Mutating a nanobody against a BON domain protein

The target is a BON domain-containing protein from Roseateles, possibly a single domain of it.

Target sequence: MPAPSDADLAYMAQAALTWNPSLPPGGVRARVEAGWLTLSGEVRWHCQRQDAVNCVRHLPGIAGVNNCITVQPSATHAPFRGAT

Starting nanobody, numbered sequentially rather than by an antibody scheme: DVQLVESGGGLVQAGGSLRLSCAASGFTLKDYTMYWGRQAPGKGREWVSGISRNGSLTAYASSVKGRFTISRDNAKNTLYLQMNNLKPEDTALYYCARPRTPTDDGIWDFYWGQGTQVTVSS

The two are predicted to dock like this:
């Protein structure tokens, strides 16, 4: 019985994440191994971490979601504010 | 040249239906996962739907699931989006998109069409 490939699932998940306007641009990545979706990267707010899971957790064919996204620590000054 | 041309948009009453088409040229559609996205004025771009290379995986944003159907006709090099039970919040410029490569390479870049406008009046 054919199942979706890990590559197809990863491309589908990454498109949903990349086009989610509540997430930082380029801030969250998706990888898929044997149907397991791992989210990684860094967001500013805890709610964004949950938003990332919510936008991908219902994709057909995934076995589960490992949420490895971290939330930026608070700081009095933004490091590398002028850097890009 | 990779080119994606969307068509089929228009003005429709709430509850109505439209079928969007995306004609692809410069590449073989069957080799790529394909997507629809949309952008309402003053808002960020939103993912709408995706379909795998052979059509075995389809996925939808929760806001459109059950109302929209993505499909592909690889022989015609064309992607479709059937939109039923349209609502005013579906008003947006709709784009089809192809990933830069046919498989996941860690680079999140896309080719986009110019879009087709869908306007849903109440």

All structures and outcomes here are computational predictions, untested by experiment.

1. If we change Gly106 to Pro and Phe110 to Tyr in the binder's CDR3, do we lose affinity? Result: No, we are predicted to gain it. Phe110 rests against target Ala15, whereas Tyr110 meets target Trp19, and binder Thr33 picks up packing against target Tyr11 as binder Asp104 loses it. Position 106 makes no lasting contact either way, though proline may stiffen the loop. Either mutation could be responsible, and both enter the parent sequence.

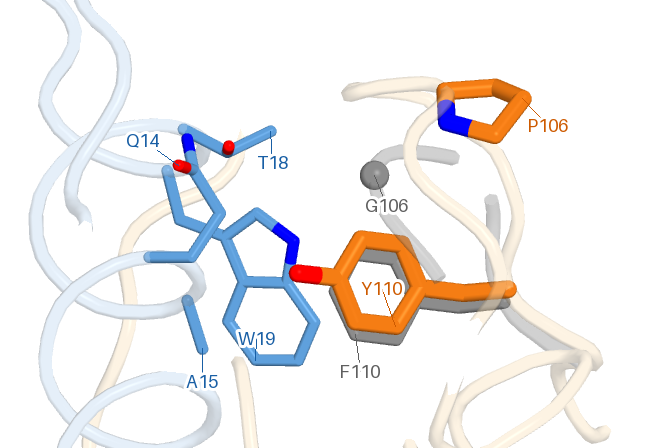
Gly106 to Pro and Phe110 to Tyr with target Ala15 and Trp19; old side chains are gray, new ones orange and target residues blue. Here and below, any dashes link polar atoms that lie close in one sampled model; the text goes by what most predictions agree on, which may be fewer bonds.

2. Does the candidate with Thr33 to Val in CDR1 hold the target more tightly? Result: Seemingly not; its predicted grip stays similar. Replacing a hydroxyl with a methyl extends this residue's contacts from target Tyr11 to Asp8 and Met12 as well. However, binder Leu57 leaves target Asp8 and binder Ala59 leaves target Met12, so the changes may cancel. The parent sequence stays.

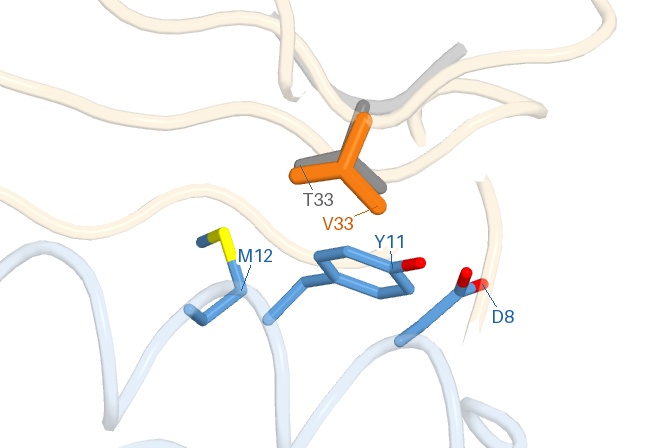
Thr33 to Val beside target Asp8, Tyr11 and Met12.

3. Which bin fits Gly50 to Lys in CDR2 with Tyr110 to Phe in CDR3: stronger binder, weaker binder or no change? Result: A much weaker binder, by prediction. The candidate cannot be placed reliably on the target and is dropped. The starting design tolerates Phe110, so suspicion falls on Lys50. Gly50 just grazes target Met12, and a long, charged side chain may not fit beside that nonpolar residue.

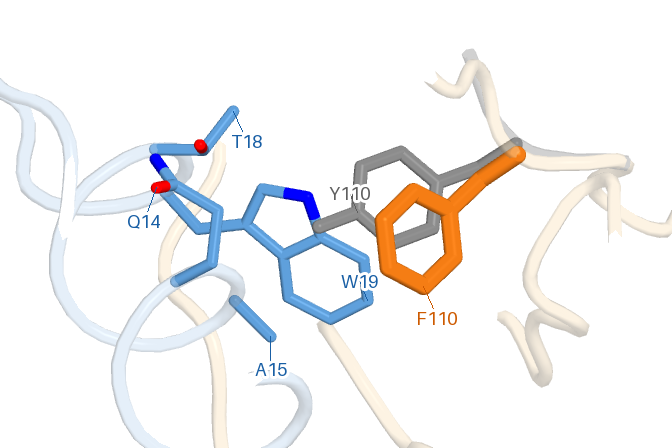
Tyr110 to Phe, overlaid on the parent's pose, with target Ala15 and Trp19.

4. How should Ala97 to Arg, at the base of CDR3, rank against the parent sequence? Result: Far below it in predicted binding. The small methyl of Ala97 sits against target Trp19. With arginine there is no dependable bound structure to inspect, but its bulk and charge plausibly crowd out the tryptophan ring. Ala97 stays.

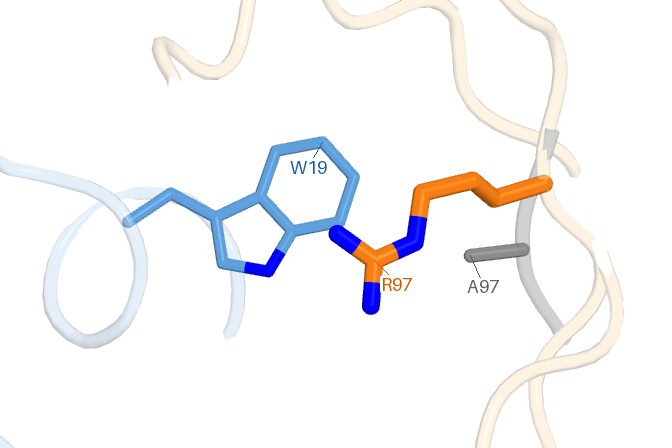
Ala97 to Arg beside target Trp19.

5. What happens to binding when CDR3 carries Pro102 to Leu and Ile107 to Arg? Result: Predicted binding stays about level. Like proline, Leu102 lies against target Tyr11 and hydrogen-bonds to it through the binder's backbone. Arg107 gives up the contact Ile107 has with target Gly26, suggesting that this contact matters little. Neither mutation is kept.

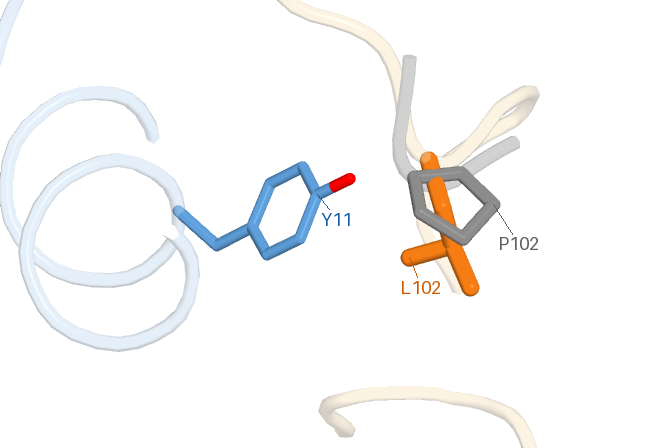
Pro102 to Leu beside target Tyr11.

6. In which direction do Pro102 to Thr and Thr103 to Glu, both in CDR3, shift affinity? Result: Upward; affinity is predicted to rise. In the parent, both positions make backbone hydrogen bonds to target Tyr11, and Pro102 also leans on it. Neither new residue holds a consistent contact in this model, so the contacts do not explain the gain. Both mutations join the parent sequence.

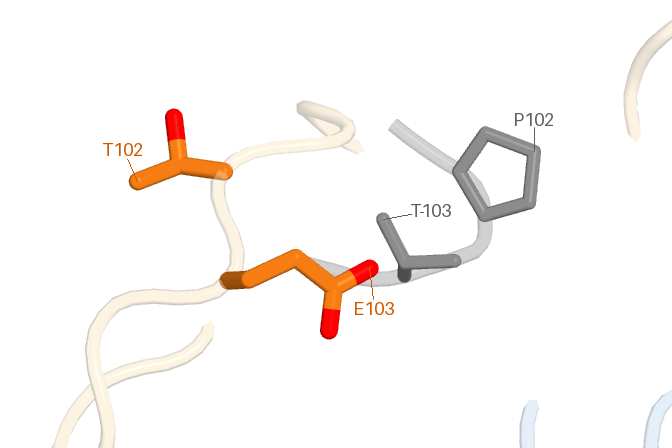
Pro102 to Thr and Thr103 to Glu, with the old binder overlaid on the new pose and no target residue near enough to draw.

7. If we make Thr33 to Val in this updated parent, do we lose affinity? Result: No, predicted affinity is roughly kept. Valine again adds target Asp8 and Met12 to threonine's contact with Tyr11. Binder Tyr95 gains contact with target Trp19, while binder Ala59 again loses target Met12. The extra packing seems to bring no net benefit, and Thr33 remains.

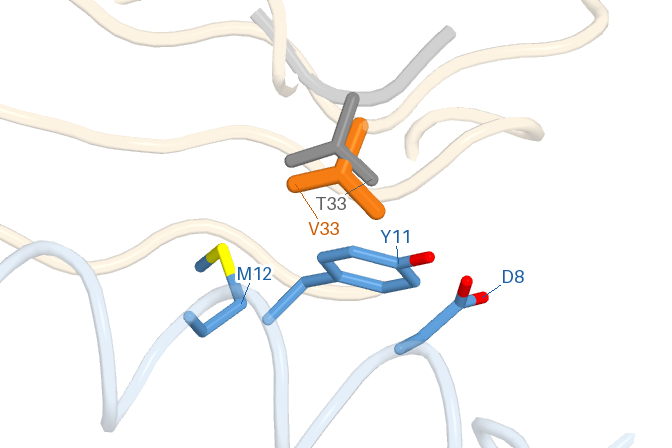
Thr33 to Val in the updated parent, with target Asp8, Tyr11 and Met12.

8. Does the candidate with Pro106 to Asp and Trp108 to Pro in CDR3 hold on more tightly? Result: Seemingly not; its modelled grip is much the same. Position 106 trades a glancing contact with target Arg29 for one with target Gly26. Pro108 still meets target Gln14, as tryptophan does, so a large aromatic ring may be unnecessary there. The parent sequence is unchanged.

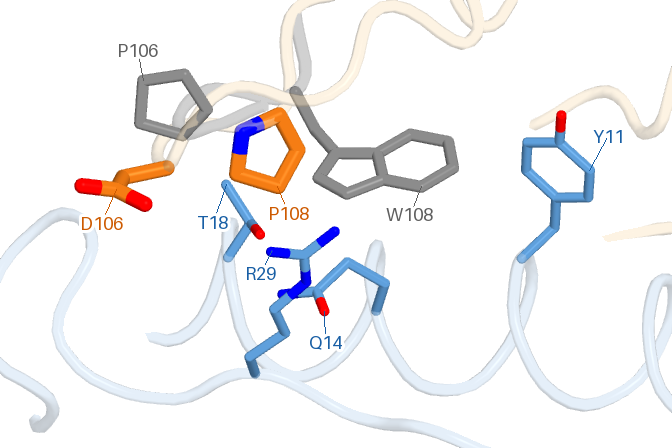
Pro106 to Asp and Trp108 to Pro with target Tyr11, Gln14, Thr18 and Arg29.

9. Is Ala97 to Val in CDR3 a case of stronger binding, weaker binding or no change? Result: Weaker binding is predicted. Valine still touches target Trp19, but binder Trp47 loses its backbone-to-backbone hydrogen bond with that residue, and binder Tyr35 loses its packing against target Tyr11. Together with the arginine result, this suggests a space too tight for even modest extra bulk. Alanine is retained.

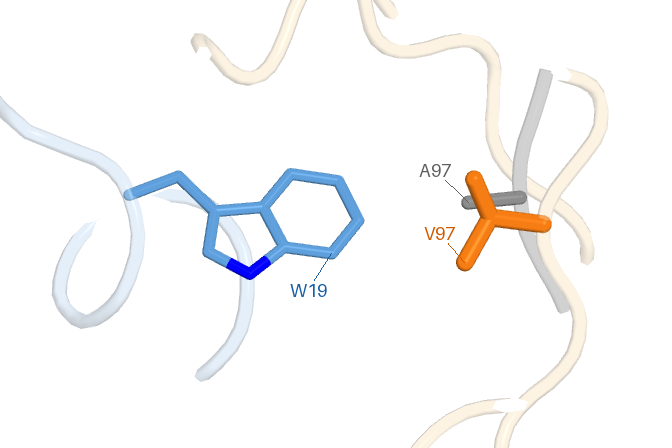
Ala97 to Val beside target Trp19.

10. Where does Thr58 to Val in CDR2 rank against the parent sequence? Result: Far above it in predicted binding. Both side chains only brush target Pro60, so direct contact does not explain the jump. Elsewhere, binder Ser56 gains a hydrogen bond to target Asp8, and binder Pro106 settles against target Tyr11. Valine favors extended strands and may act indirectly by steadying CDR2. Val58 is carried forward.

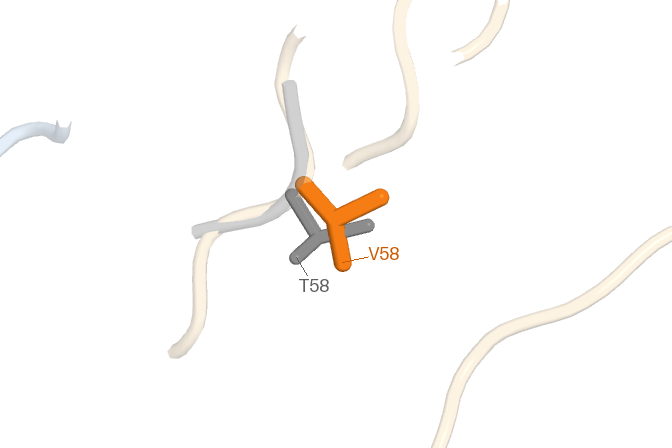
Thr58 to Val, with no target residue close enough to draw.

11. What happens to binding when CDR2 carries Leu57 to Ile? Result: Binding is expected to deteriorate. Both isomers contact target Pro4, Asp8, Leu9, Met12 and Pro60, and the candidate even adds contacts from binder Ser56 to target Pro4 and binder Tyr110 to target Ala15. These contacts do not account for the loss, though isoleucine's branch near the backbone may fit less snugly. Leu57 stays.

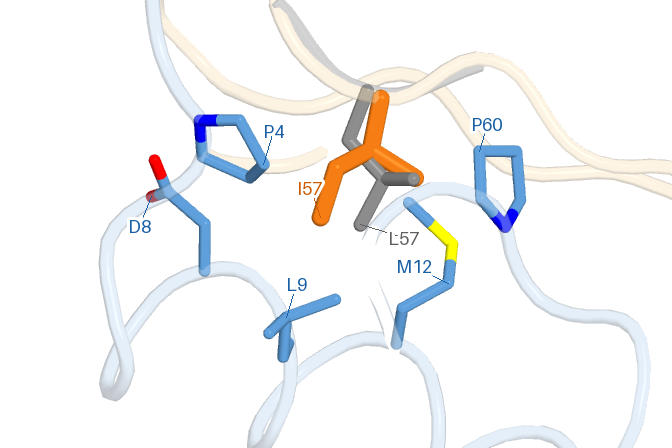
Leu57 to Ile among target Pro4, Asp8, Leu9, Met12 and Pro60.

12. Which way do Gly50 to Lys in CDR2 and Asp105 to Pro in CDR3 move affinity? Result: Downward; predicted affinity drops steeply. No trustworthy complex emerges, and both mutations are discarded. Asp105 has no stable target contact to lose, although proline could distort its loop. Both candidates with Lys50 fare badly, which strengthens the suspicion, without proving it, that lysine cannot fit beside target Met12.

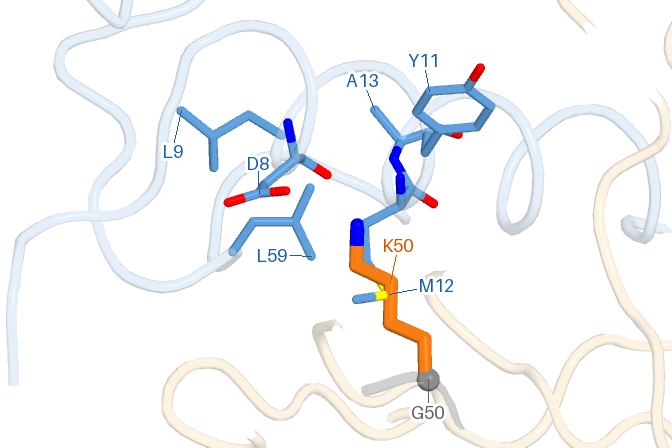
Gly50 to Lys, overlaid on the parent's pose, with target residues including Leu9, Met12 and Leu59.

13. If we change Glu103 to Thr and Tyr110 to His in CDR3, do we lose affinity? Result: Yes, predicted affinity falls sharply. In the current parent, the backbone of Glu103 hydrogen-bonds to target Tyr11, which Thr103 merely skims. The smaller, more polar His110 only grazes target Tyr11 and Trp19, where Tyr110 rests on the tryptophan. Binder Tyr35 and Thr101 also lose hydrogen bonds to target Tyr11, and binder Pro106 loses its packing there. Both aromatic anchors seem to loosen, though the blame cannot be divided. Neither mutation is kept.

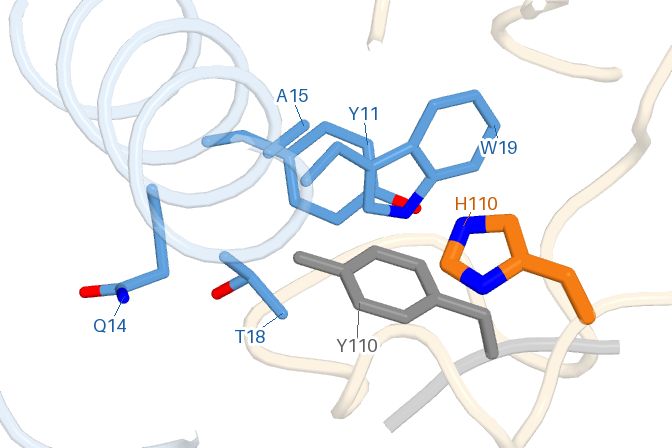
Tyr110 to His with target Tyr11, Gln14, Ala15, Thr18 and Trp19.

14. Does the candidate with Thr102 to Phe and Tyr110 to Ile in CDR3 grip the target more tightly? Result: Seemingly not; its computed grip loosens greatly. Phe102 keeps the backbone hydrogen bond to target Tyr11 and adds packing, Ile110 still reaches target Trp19, and binder Ile107 gains target Thr18. Yet target Tyr11 loses packing from binder Thr33 and Tyr35 and the hydrogen bond from binder Glu103. Either mutation might disturb the fit around that ring. The parent sequence stands.

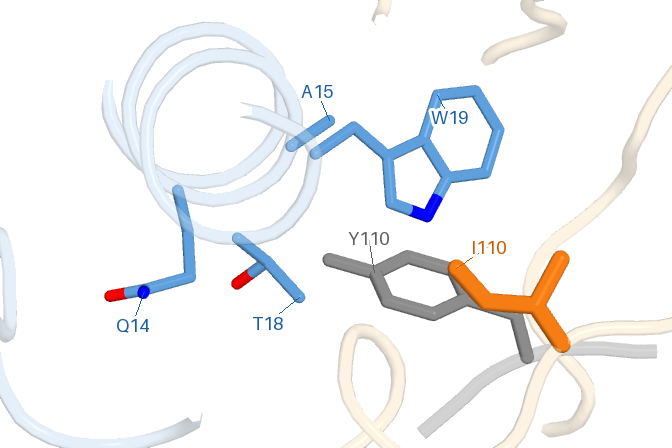
Tyr110 to Ile with target Gln14, Ala15, Thr18 and Trp19.

15. Do Ser52 to His and Ser56 to Leu in CDR2 give a stronger binder, a weaker binder or no change? Result: A far weaker binder is predicted. In the parent, Ser52 lies against target Asp8, while Ser56 hydrogen-bonds to it and touches target Pro2. The candidate's placement is too uncertain to interpret, but leucine's side chain cannot make that bond, and either larger residue could crowd the aspartate. Both serines stay.

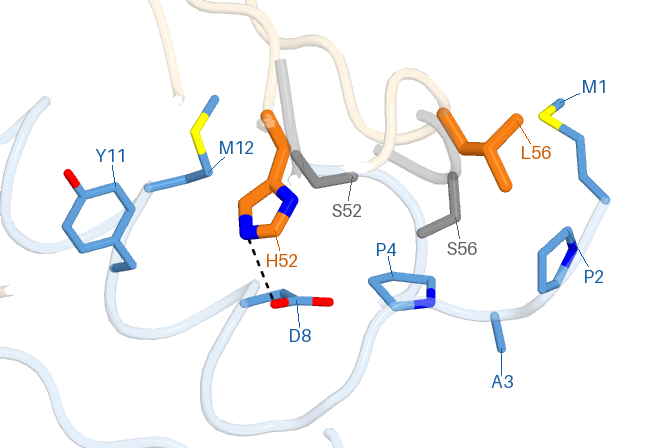
Ser52 to His and Ser56 to Leu with target residues including Pro2, Pro4 and Asp8.

16. How should Thr33 to Val in CDR1 with Leu57 to Asn in CDR2 rank against the parent sequence? Result: Far below it in modelled binding. Asn57 keeps target Pro4 and Pro60, and hydrogen-bonds to the latter's backbone, but lets go of target Asp8, Leu9 and Met12. Binder Tyr35 and Trp47 also lose target Met12, and binder Ser56 loses its bond to target Asp8. Val33 keeps target Tyr11 and adds Asp8. Since it is neutral alone in earlier parents, the polar Asn57 is the likelier cause. Neither is adopted.

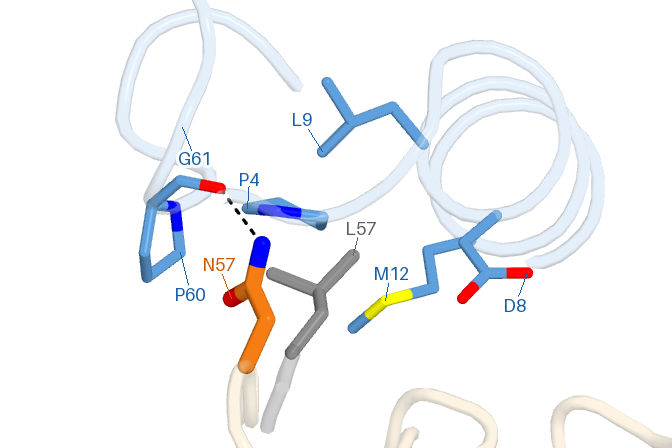
Leu57 to Asn with target residues including Pro4, Leu9, Met12 and Pro60.

17. What happens to binding with Leu57 to Asp in CDR2 and Tyr110 to Met in CDR3? Result: Predicted binding deteriorates severely. With no convincing bound arrangement, we can only infer why. Aspartate would put a negative charge into leucine's largely nonpolar patch, next to the like charge of target Asp8, while methionine would remove an aromatic partner of target Trp19. The candidate is set aside.

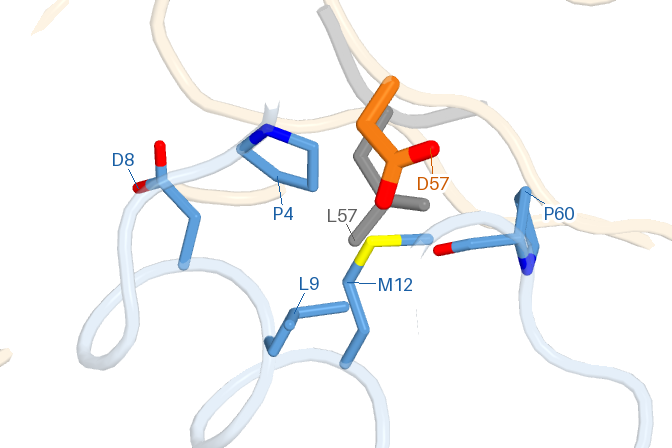
Leu57 to Asp with target Pro4, Asp8, Leu9, Met12 and Pro60.

The best design overall is candidate 10, predicted to bind far better than the start and modelled with a confident interface. It carries Pro102 to Thr, Thr103 to Glu, Gly106 to Pro and Phe110 to Tyr in CDR3, plus Thr58 to Val in CDR2.

Final sequence: DVQLVESGGGLVQAGGSLRLSCAASGFTLKDYTMYWGRQAPGKGREWVSGISRNGSLVAYASSVKGRFTISRDNAKNTLYLQMNNLKPEDTALYYCARPRTTEDDPIWDYYWGQGTQVTVSS

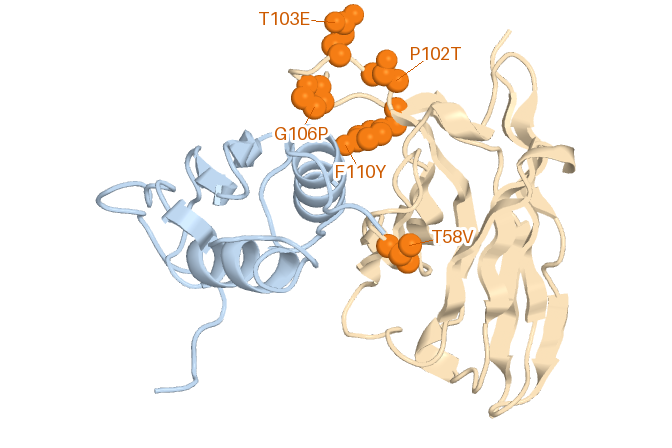
The whole final complex, with the target pale blue, the binder pale orange and side chains that differ from the start as orange spheres.

So what does this target want? The predictions favor a binder that closely wraps the target's helical face from Asp8 through Tyr11, Met12 and Ala15, along with Trp19 just beyond it. Binder aromatics Tyr35, Trp47, Tyr110 and Trp112 surround that tryptophan, with the small Ala97 leaving it room. Of these aromatics only position 110 is varied, always alongside another mutation, but every candidate that gives up its tyrosine does much worse.

Target Tyr11 is held by packing from binder Thr33, Tyr35, Pro99 and Pro106, and by hydrogen bonds from binder Tyr35 and the backbone of positions 101 to 103, so loop shape probably matters here. In CDR2, the predictions favor leucine at 57 for the patch around target Leu9, Met12 and Pro60, small polar serines at 52 and 56 beside target Asp8, and valine at 58, apparently as indirect support. Binder positions 33, 107 and 108 seem more forgiving.

The predictions argue against extra bulk at binder position 97 and isoleucine at 57. Judging from paired mutations, they also disfavor lysine at 50, polar or charged residues at 57, and enlarging 52 and 56 together. Added contacts alone do not ensure better predicted binding; preserving the close fit around target Tyr11, Met12 and Trp19 appears to count for more.